# Editing a minibinder against a UspA domain-containing protein

A phenylalanine on a loop of the target, a UspA domain-containing protein, was the most distinctive residue of the binding site. Beside it ran a helix bearing methionine, valine and leucine side chains, with polar loops nearby. The binder was a helical miniprotein of 64 residues. All structures and binding effects described here were computed rather than observed.

Target sequence: MRLFNNILVAIDGSDAGERAFLRAVEEARVWDARLHIICVVETGLFSSLPADNTVELMYGVLGREGQESLDKAKLAAAAKGVSSSTHMKQGHAGSEIVALAEQERADLIVVGSHGKSKTDRILIGSVSTFVITHSRVTTMVVRS

Starting binder sequence: SEELAAMWRFLALAMAYGDPDTRLGALDIFLYLLEKRRGMAASEEEYERIKREAERLIEEVERQ

The two are predicted to dock like this:
């Protein structure tokens, strides 16, 4: 019996995101499931700053870093016999994850417990909380 | 490099116009990108100098 057929994992370049990714690859292997890998450049973080092309350039740098992470993740999954599709989005991370899960008919969402913030003392990541609250899809929060 | 210059200009914008949470967010992204794209620094000495400068700014913002 296959419990999962379409798995969506979110990565953000953090250690927690890497652990979530590795767990999602193993679940996809065990269940012979399709794997979708999403990375979101959060564009609302600095909306209070004056309009400036520097902000747009920074989103570009984040986007290139995110695409490199997706490329590496796709190769890592393939090395374990798991084919995958990658998705680069901009916007609110939780919203984009939930939207893609609906679009691709994901039956499992895998996220890390924390994001990439090193100065943030938030106990539970806002992305995982948002996904659990706003999606009916089974969600695995991968802890350290 | 142009990426490092863009990162510095972005940080300057956030420090000039952002509230403390925005400044900390910008510094967090700056340190993240500095670590992930280490080759932007011309040398290990430059990398460590830039990192120390960003960490000092974090301490300043946290005291406010």
């Amino acid at each position: 019996m296959r419990l999962f057929n379409n798995i969506l994992v979110a990565i953000d370049g953090s250690d927690a995101g890497e652990r979530a990714f590795l767990r999602a690859v193993e679940e996809a292997r065990v269940w012979d499931a399709r794997l979708h890998i999403i990375c979101v450049v959060e564009t609302g973080l600095f909306s209070s700053l004056p309009a400036d092309n520097t902000v747009e350039l920074m989103y570009g740098v984040l986007g290139r870093e995110g695409q490199e992470s997706l490329d590496k993740a796709k190769l890592a999954a393939a090395a374990k016999g798991v084919s995958s599709s990658t998705h680069m989005k901009q916007g609110h991370a939780g919203s984009e994850i939930v939207a893609l899960a609906e679009q691709e008919r994901a039956d499992l969402i895998v996220v890390g417990s924390h994001g990439k913030s090193k100065t943030d003392r938030i106990l539970i990541g806002s992305v995982s909380t948002f996904v659990i609250t706003h999606s009916r899809v089974t969600t695995m929060v991968v802890r350290s | 490099s142009e990426e490092l210059a863009a990162m510095w200009r972005f940080l300057a914008l956030a420090m000039a116009y952002g509230d403390p949470d925005t400044r900390l967010g910008a510094l967090d992204i700056f340190l993240y990108l500095l670590e992930k794209r280490r080759g932007m620094a011309a040398s290990e000495e430059e990398y460590e100098r830039i990192k120390r400068e960003a960490e000092r700014l974090i301490e300043e913002v946290e005291r406010q």

At the start, binder Phe10, Thr22, Ala26 and Ile29 surrounded target Phe46. Each step edited the baseline, meaning the best design so far. Below, residues belong to the binder unless identified as the target's.

## 1. E3K, I29V and L33Y

Together, E3K, I29V and L33Y produced weaker predicted binding and were discarded. Lys3 lost the glutamate's salt bridge to target Arg64, and Val29 lost contact with target Phe46. Leu33 had rested against target Val61, Leu62 and Glu65, whereas Tyr33 only grazed the valine. The whole binder shifted, and no single edit could be blamed.

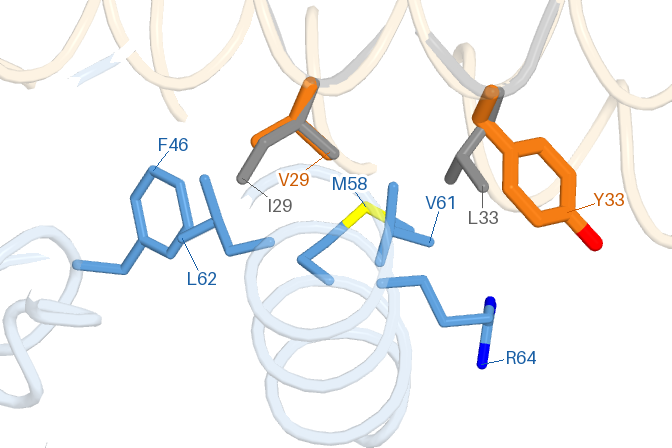
I29V and L33Y near target Phe46, Val61 and Leu62, with the old binder overlaid on the new pose (old side chains gray, new ones orange, target residues blue). Throughout, dashed lines are the polar contacts of just the one model drawn; the text counts only contacts that most of the models share.

## 2. Y17E

The predicted affinity of the Y17E variant came out ahead, making it the baseline. Both tyrosine and glutamate lay against target Pro50, so the local contact did not explain the gain. Changes elsewhere may have contributed: Thr22 hydrogen-bonded to target Ser48, Ile29 reached target Ile122, and Leu33 met target Met58.

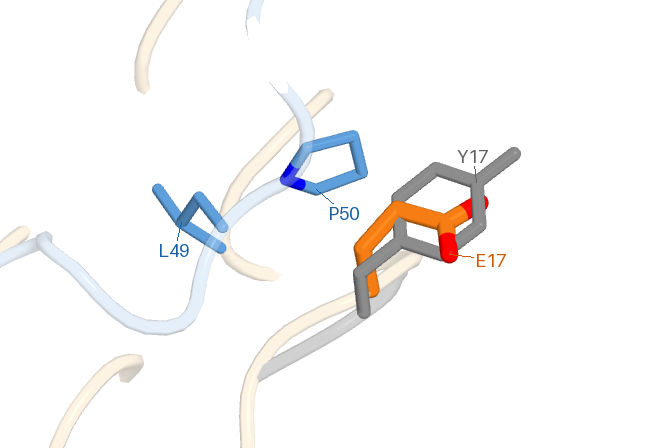
Y17E beside target Leu49 and Pro50.

## 3. W8I, E17Y and G25A

W8I, E17Y and G25A were predicted to leave binding about as tight as before, and the baseline stood. Position 8 had no stable contact in either form, and position 17 stayed on target Pro50. The added methyl of Ala25 settled against target Phe46, which glycine had only brushed. This may have offset the reversal of step 2, although G25A was not tested alone.

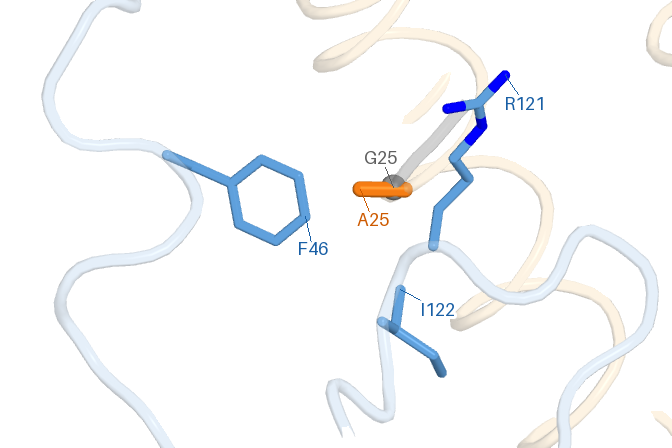
G25A with target Phe46, Arg121 and Ile122.

## 4. E2R, F10V and I29Q

With E2R, F10V and I29Q, the modelled binder held the target far more loosely and was dropped. Position 2 remained off the interface. Val10 still reached target Phe46, Val55 and Met58, but offered less surface than an aromatic ring. Polar Gln29 exchanged isoleucine's contacts with target Phe46, Leu62 and Ile122 for target Leu45. Either of these two edits could have weakened the hydrophobic center of the interface.

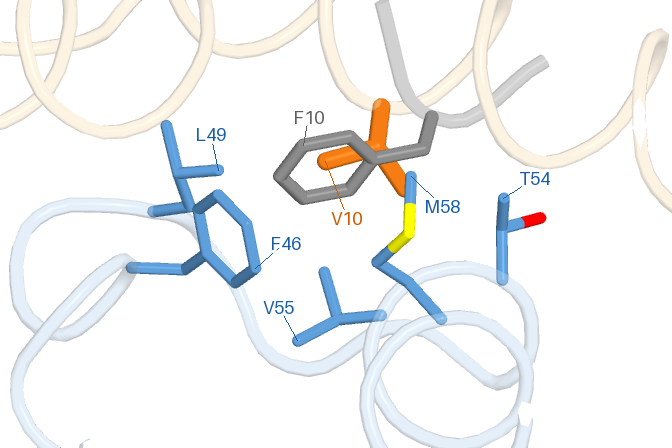
F10V among target Phe46, Thr54, Val55 and Met58.

## 5. T22L, D28E and R37Q

What T22L, D28E and R37Q produced was much weaker computed binding, and none was kept. Leu22, lacking a hydroxyl, lost the hydrogen bond to target Ser48. The longer Glu28 formed a salt bridge with target Arg121 but gave up hydrogen bonds to target Ser117 and Thr119. Neutral Gln37 replaced salt bridges to target Glu65 and Glu68 with a hydrogen bond to the former. These polar losses plausibly added up.

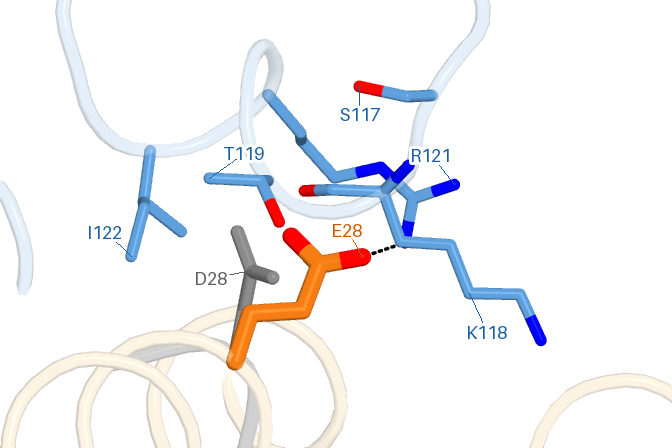
D28E near target Ser117, Thr119 and Arg121.

## 6. A6L

Set against the baseline, A6L came out ahead in predicted affinity and was carried forward. Alanine had scarcely reached target Leu57 and Met58, whereas leucine packed against both and against target Thr54. The larger side chain probably buried more of this mostly nonpolar helix face, outweighing contacts lost elsewhere with target Ser48 and Ile122.

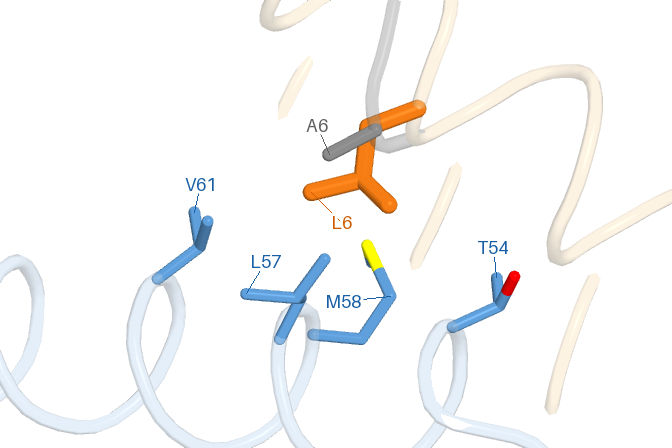
A6L against target Thr54, Leu57, Met58 and Val61.

## 7. T22A

T22A was predicted to leave binding essentially as tight, so Thr22 stayed. Threonine had rested on target Phe46 and Leu49, while alanine only skimmed that loop. The threonine's packing therefore appeared dispensable.

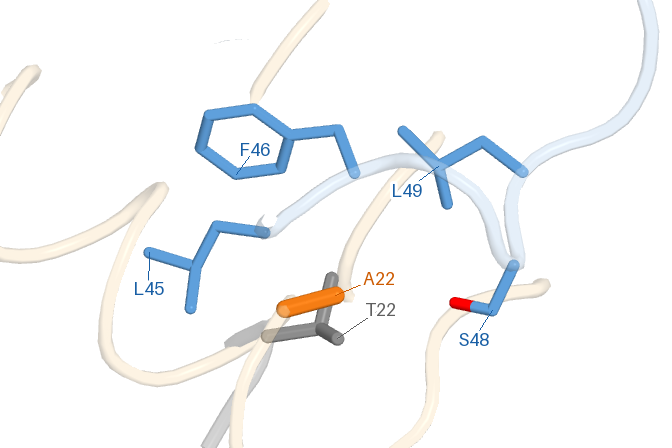
T22A beside target Leu45, Phe46, Ser48 and Leu49.

## 8. E3Q, D28E and L33F

On this binder, E3Q, D28E and L33F loosened the modelled binding and were set aside. Position 3 remained marginal, and Phe33 kept leucine's partners on the target helix. Glu28, however, left target Ser117 without finding a steady replacement, and Phe10 lost target Val55. D28E had now appeared in two weaker variants, suggesting, without proving, that the shorter aspartate fitted better.

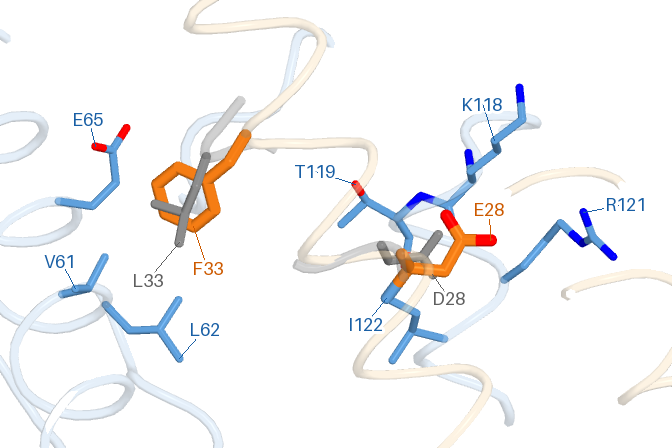
L33F and D28E with target Val61, Leu62, Glu65, Lys118 and Thr119.

## 9. L13R, D28N and K36Y

L13R, D28N and K36Y produced far weaker predicted binding, leaving the baseline unchanged. Previously, Leu13 had touched target Pro50 and Asp52, Asp28 had met target Ser117, and Lys36 had lain against target Gly13 and Glu65. The variant could not be placed reliably on the target, so its contacts offered no explanation.

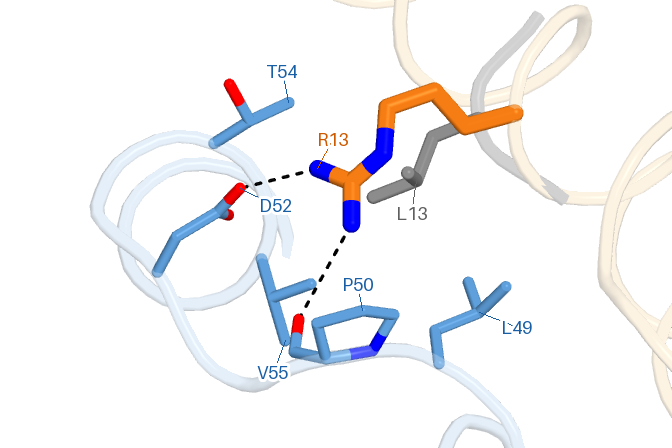
L13R with target Leu49, Pro50 and Asp52.

## 10. E17Y, T22A and I58R

The computed affinity of the variant carrying E17Y, T22A and I58R exceeded that of the baseline, and all three edits were kept. Tyr17 stayed on target Pro50, and Ala22 retained target Phe46 but not target Leu49. Unlike the isoleucine it replaced, Arg58 lightly touched target Ser117, Lys118 and Thr119.

A long polar side chain may have suited that polar loop, especially as earlier single edits had favored neither Tyr17 nor Ala22. However, I58R was never isolated, and such light contacts did not clearly account for the gain.

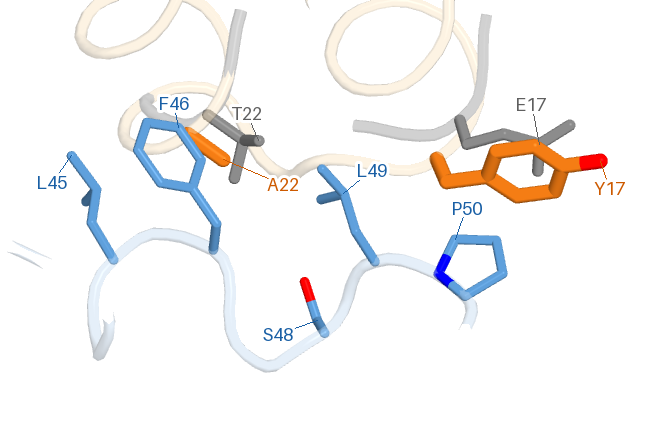
T22A and E17Y along target Phe46, Leu49 and Pro50.

## 11. Y32R

Y32R left the design binding less tightly in the prediction and was rejected. Tyrosine had lain against target Gly13 and Lys116, whereas arginine found no lasting partner. Neighboring Leu33 also lost target Val61 and Leu62. The flat ring probably suited the glycine surface, while a positive charge may have been unfavorable near the lysine.

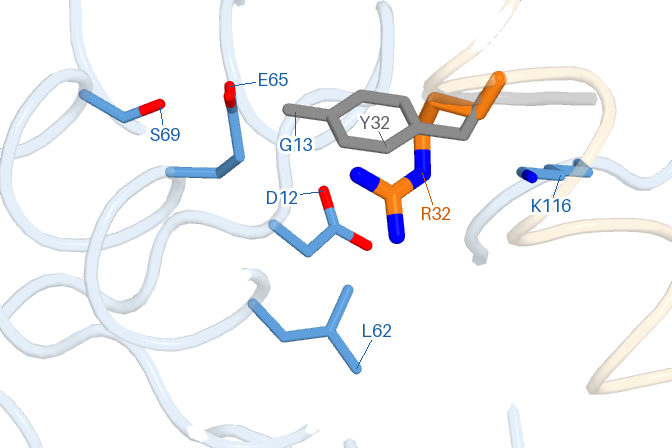
Y32R near target Asp12, Gly13, Glu65 and Lys116.

## 12. Y17K, G25K and A26L

With Y17K, G25K and A26L, predicted binding was much looser, and the baseline was retained. Lys17 kept target Pro50, but Lys25 lost glycine's faint contact with target Leu45 and Phe46. Leu26 added target Leu49 to the phenylalanine that alanine had touched, while Ala22 lost that ring and Phe10 lost target Val55. Extra bulk or charge may have disturbed the fit around the loop.

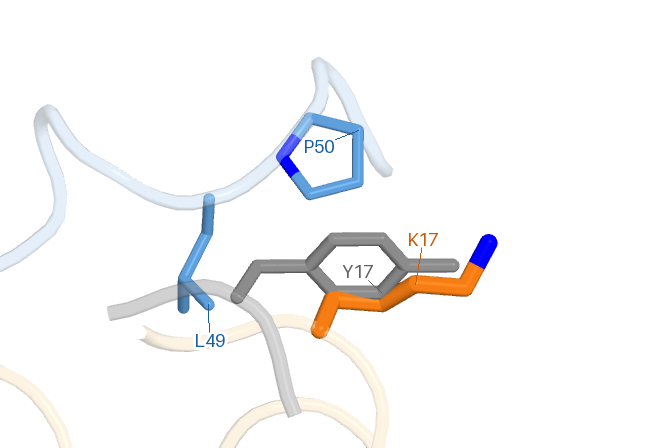
Y17K beside target Leu49 and Pro50.

## 13. E2R

E2R produced essentially unaltered computed binding and was not adopted. Neither side chain engaged the target steadily, which probably explained the tolerance of a charge reversal. It also suggested that the loss in step 4 had come from F10V, I29Q or both.

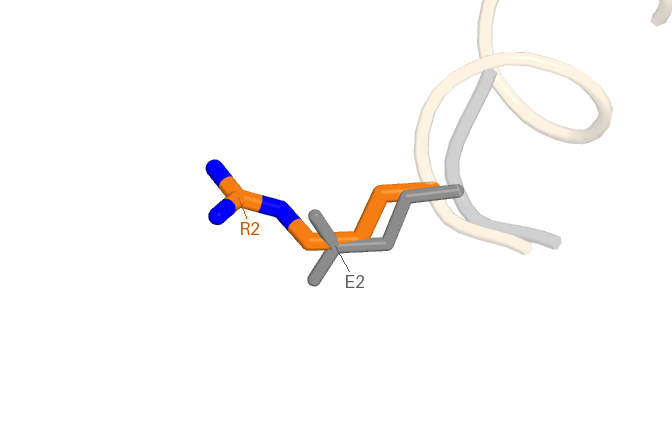
E2R, with no target residue close enough to be drawn.

## 14. R9K

The predicted affinity of the R9K variant came out about even with the baseline, which was kept. Both side chains were positive and only brushed target Thr54, consistent with a peripheral role. Asp28 lost contact with target Ser117 at no evident cost.

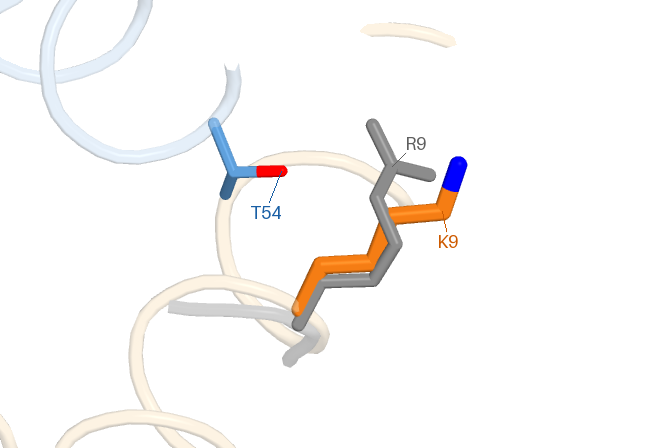
R9K beside target Thr54.

## 15. F10E, L13I and Y17F

F10E, L13I and Y17F were predicted to leave binding far weaker and were discarded. No dependable pose emerged. In the baseline, Leu13 had met target Asp52, Tyr17 had met target Pro50, and Phe10 had nestled among target Phe46, Val55 and Met58. The cost of burying a carboxylate in that nonpolar patch was the likeliest cause, although the edits were not separated.

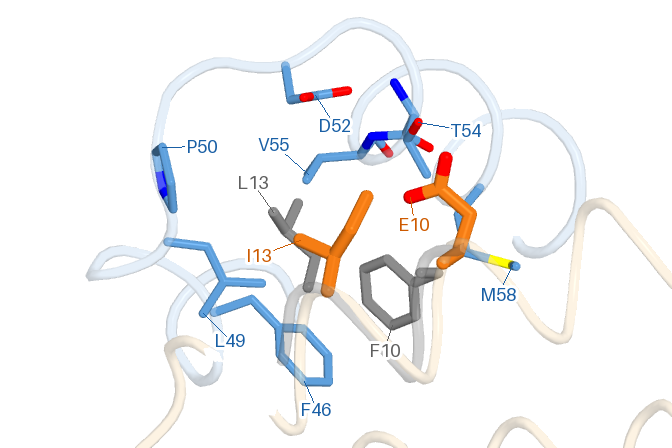
F10E and L13I, overlaid on the earlier design's pose, near target Phe46, Asp52, Val55 and Met58.

## 16. A22I

With A22I, the modelled binder held the target much as the baseline did, and Ala22 remained. Isoleucine kept target Phe46 and added target Leu45 and Leu49, but Ala26 lost the phenylalanine. Packing may have been redistributed rather than improved.

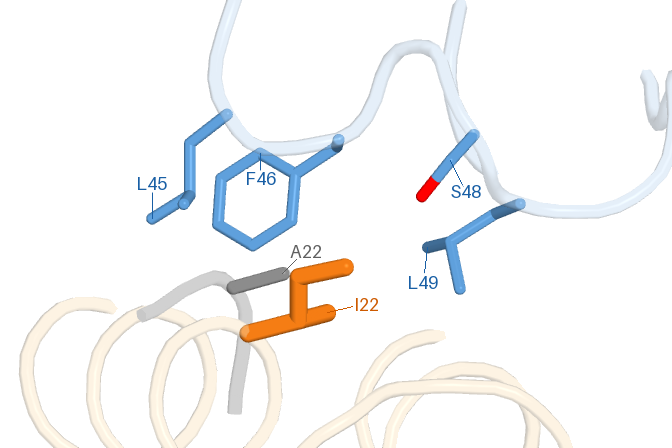
A22I among target Leu45, Phe46, Ser48 and Leu49.

## The resulting design

The best design was that of step 10, which differed from the start by A6L, T22A and I58R. Its predicted binding was far better than the starting binder's, and its interface was modelled with confidence.

Final binder sequence: SEELALMWRFLALAMAYGDPDARLGALDIFLYLLEKRRGMAASEEEYERIKREAERLREEVERQ

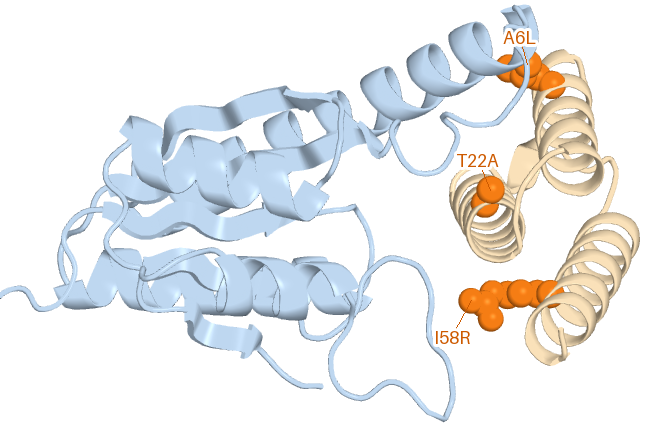
The whole final complex, with the target pale blue, the binder pale orange and the side chains that differ from the start as orange spheres.

The predictions favored a hydrophobic center, with Phe10 and Ile29 against target Phe46, and Leu6, Met7 and Leu33 along the target helix. Leucine in place of alanine at position 6 gave the most readily explained gain. At the rim, they favored aromatic Tyr32 over arginine and, less certainly, short acidic Asp28 near target Ser117 and positive Arg37 opposite target Glu65.

Positions 2 and 9 tolerated the edits tried, and position 22 accepted alanine, threonine or isoleucine. On the evidence of combined edits, the predictions argued against small or charged residues at position 10, smaller or polar ones at 29, and bulky ones at 25 and 26, where the binder lay close to target Phe46.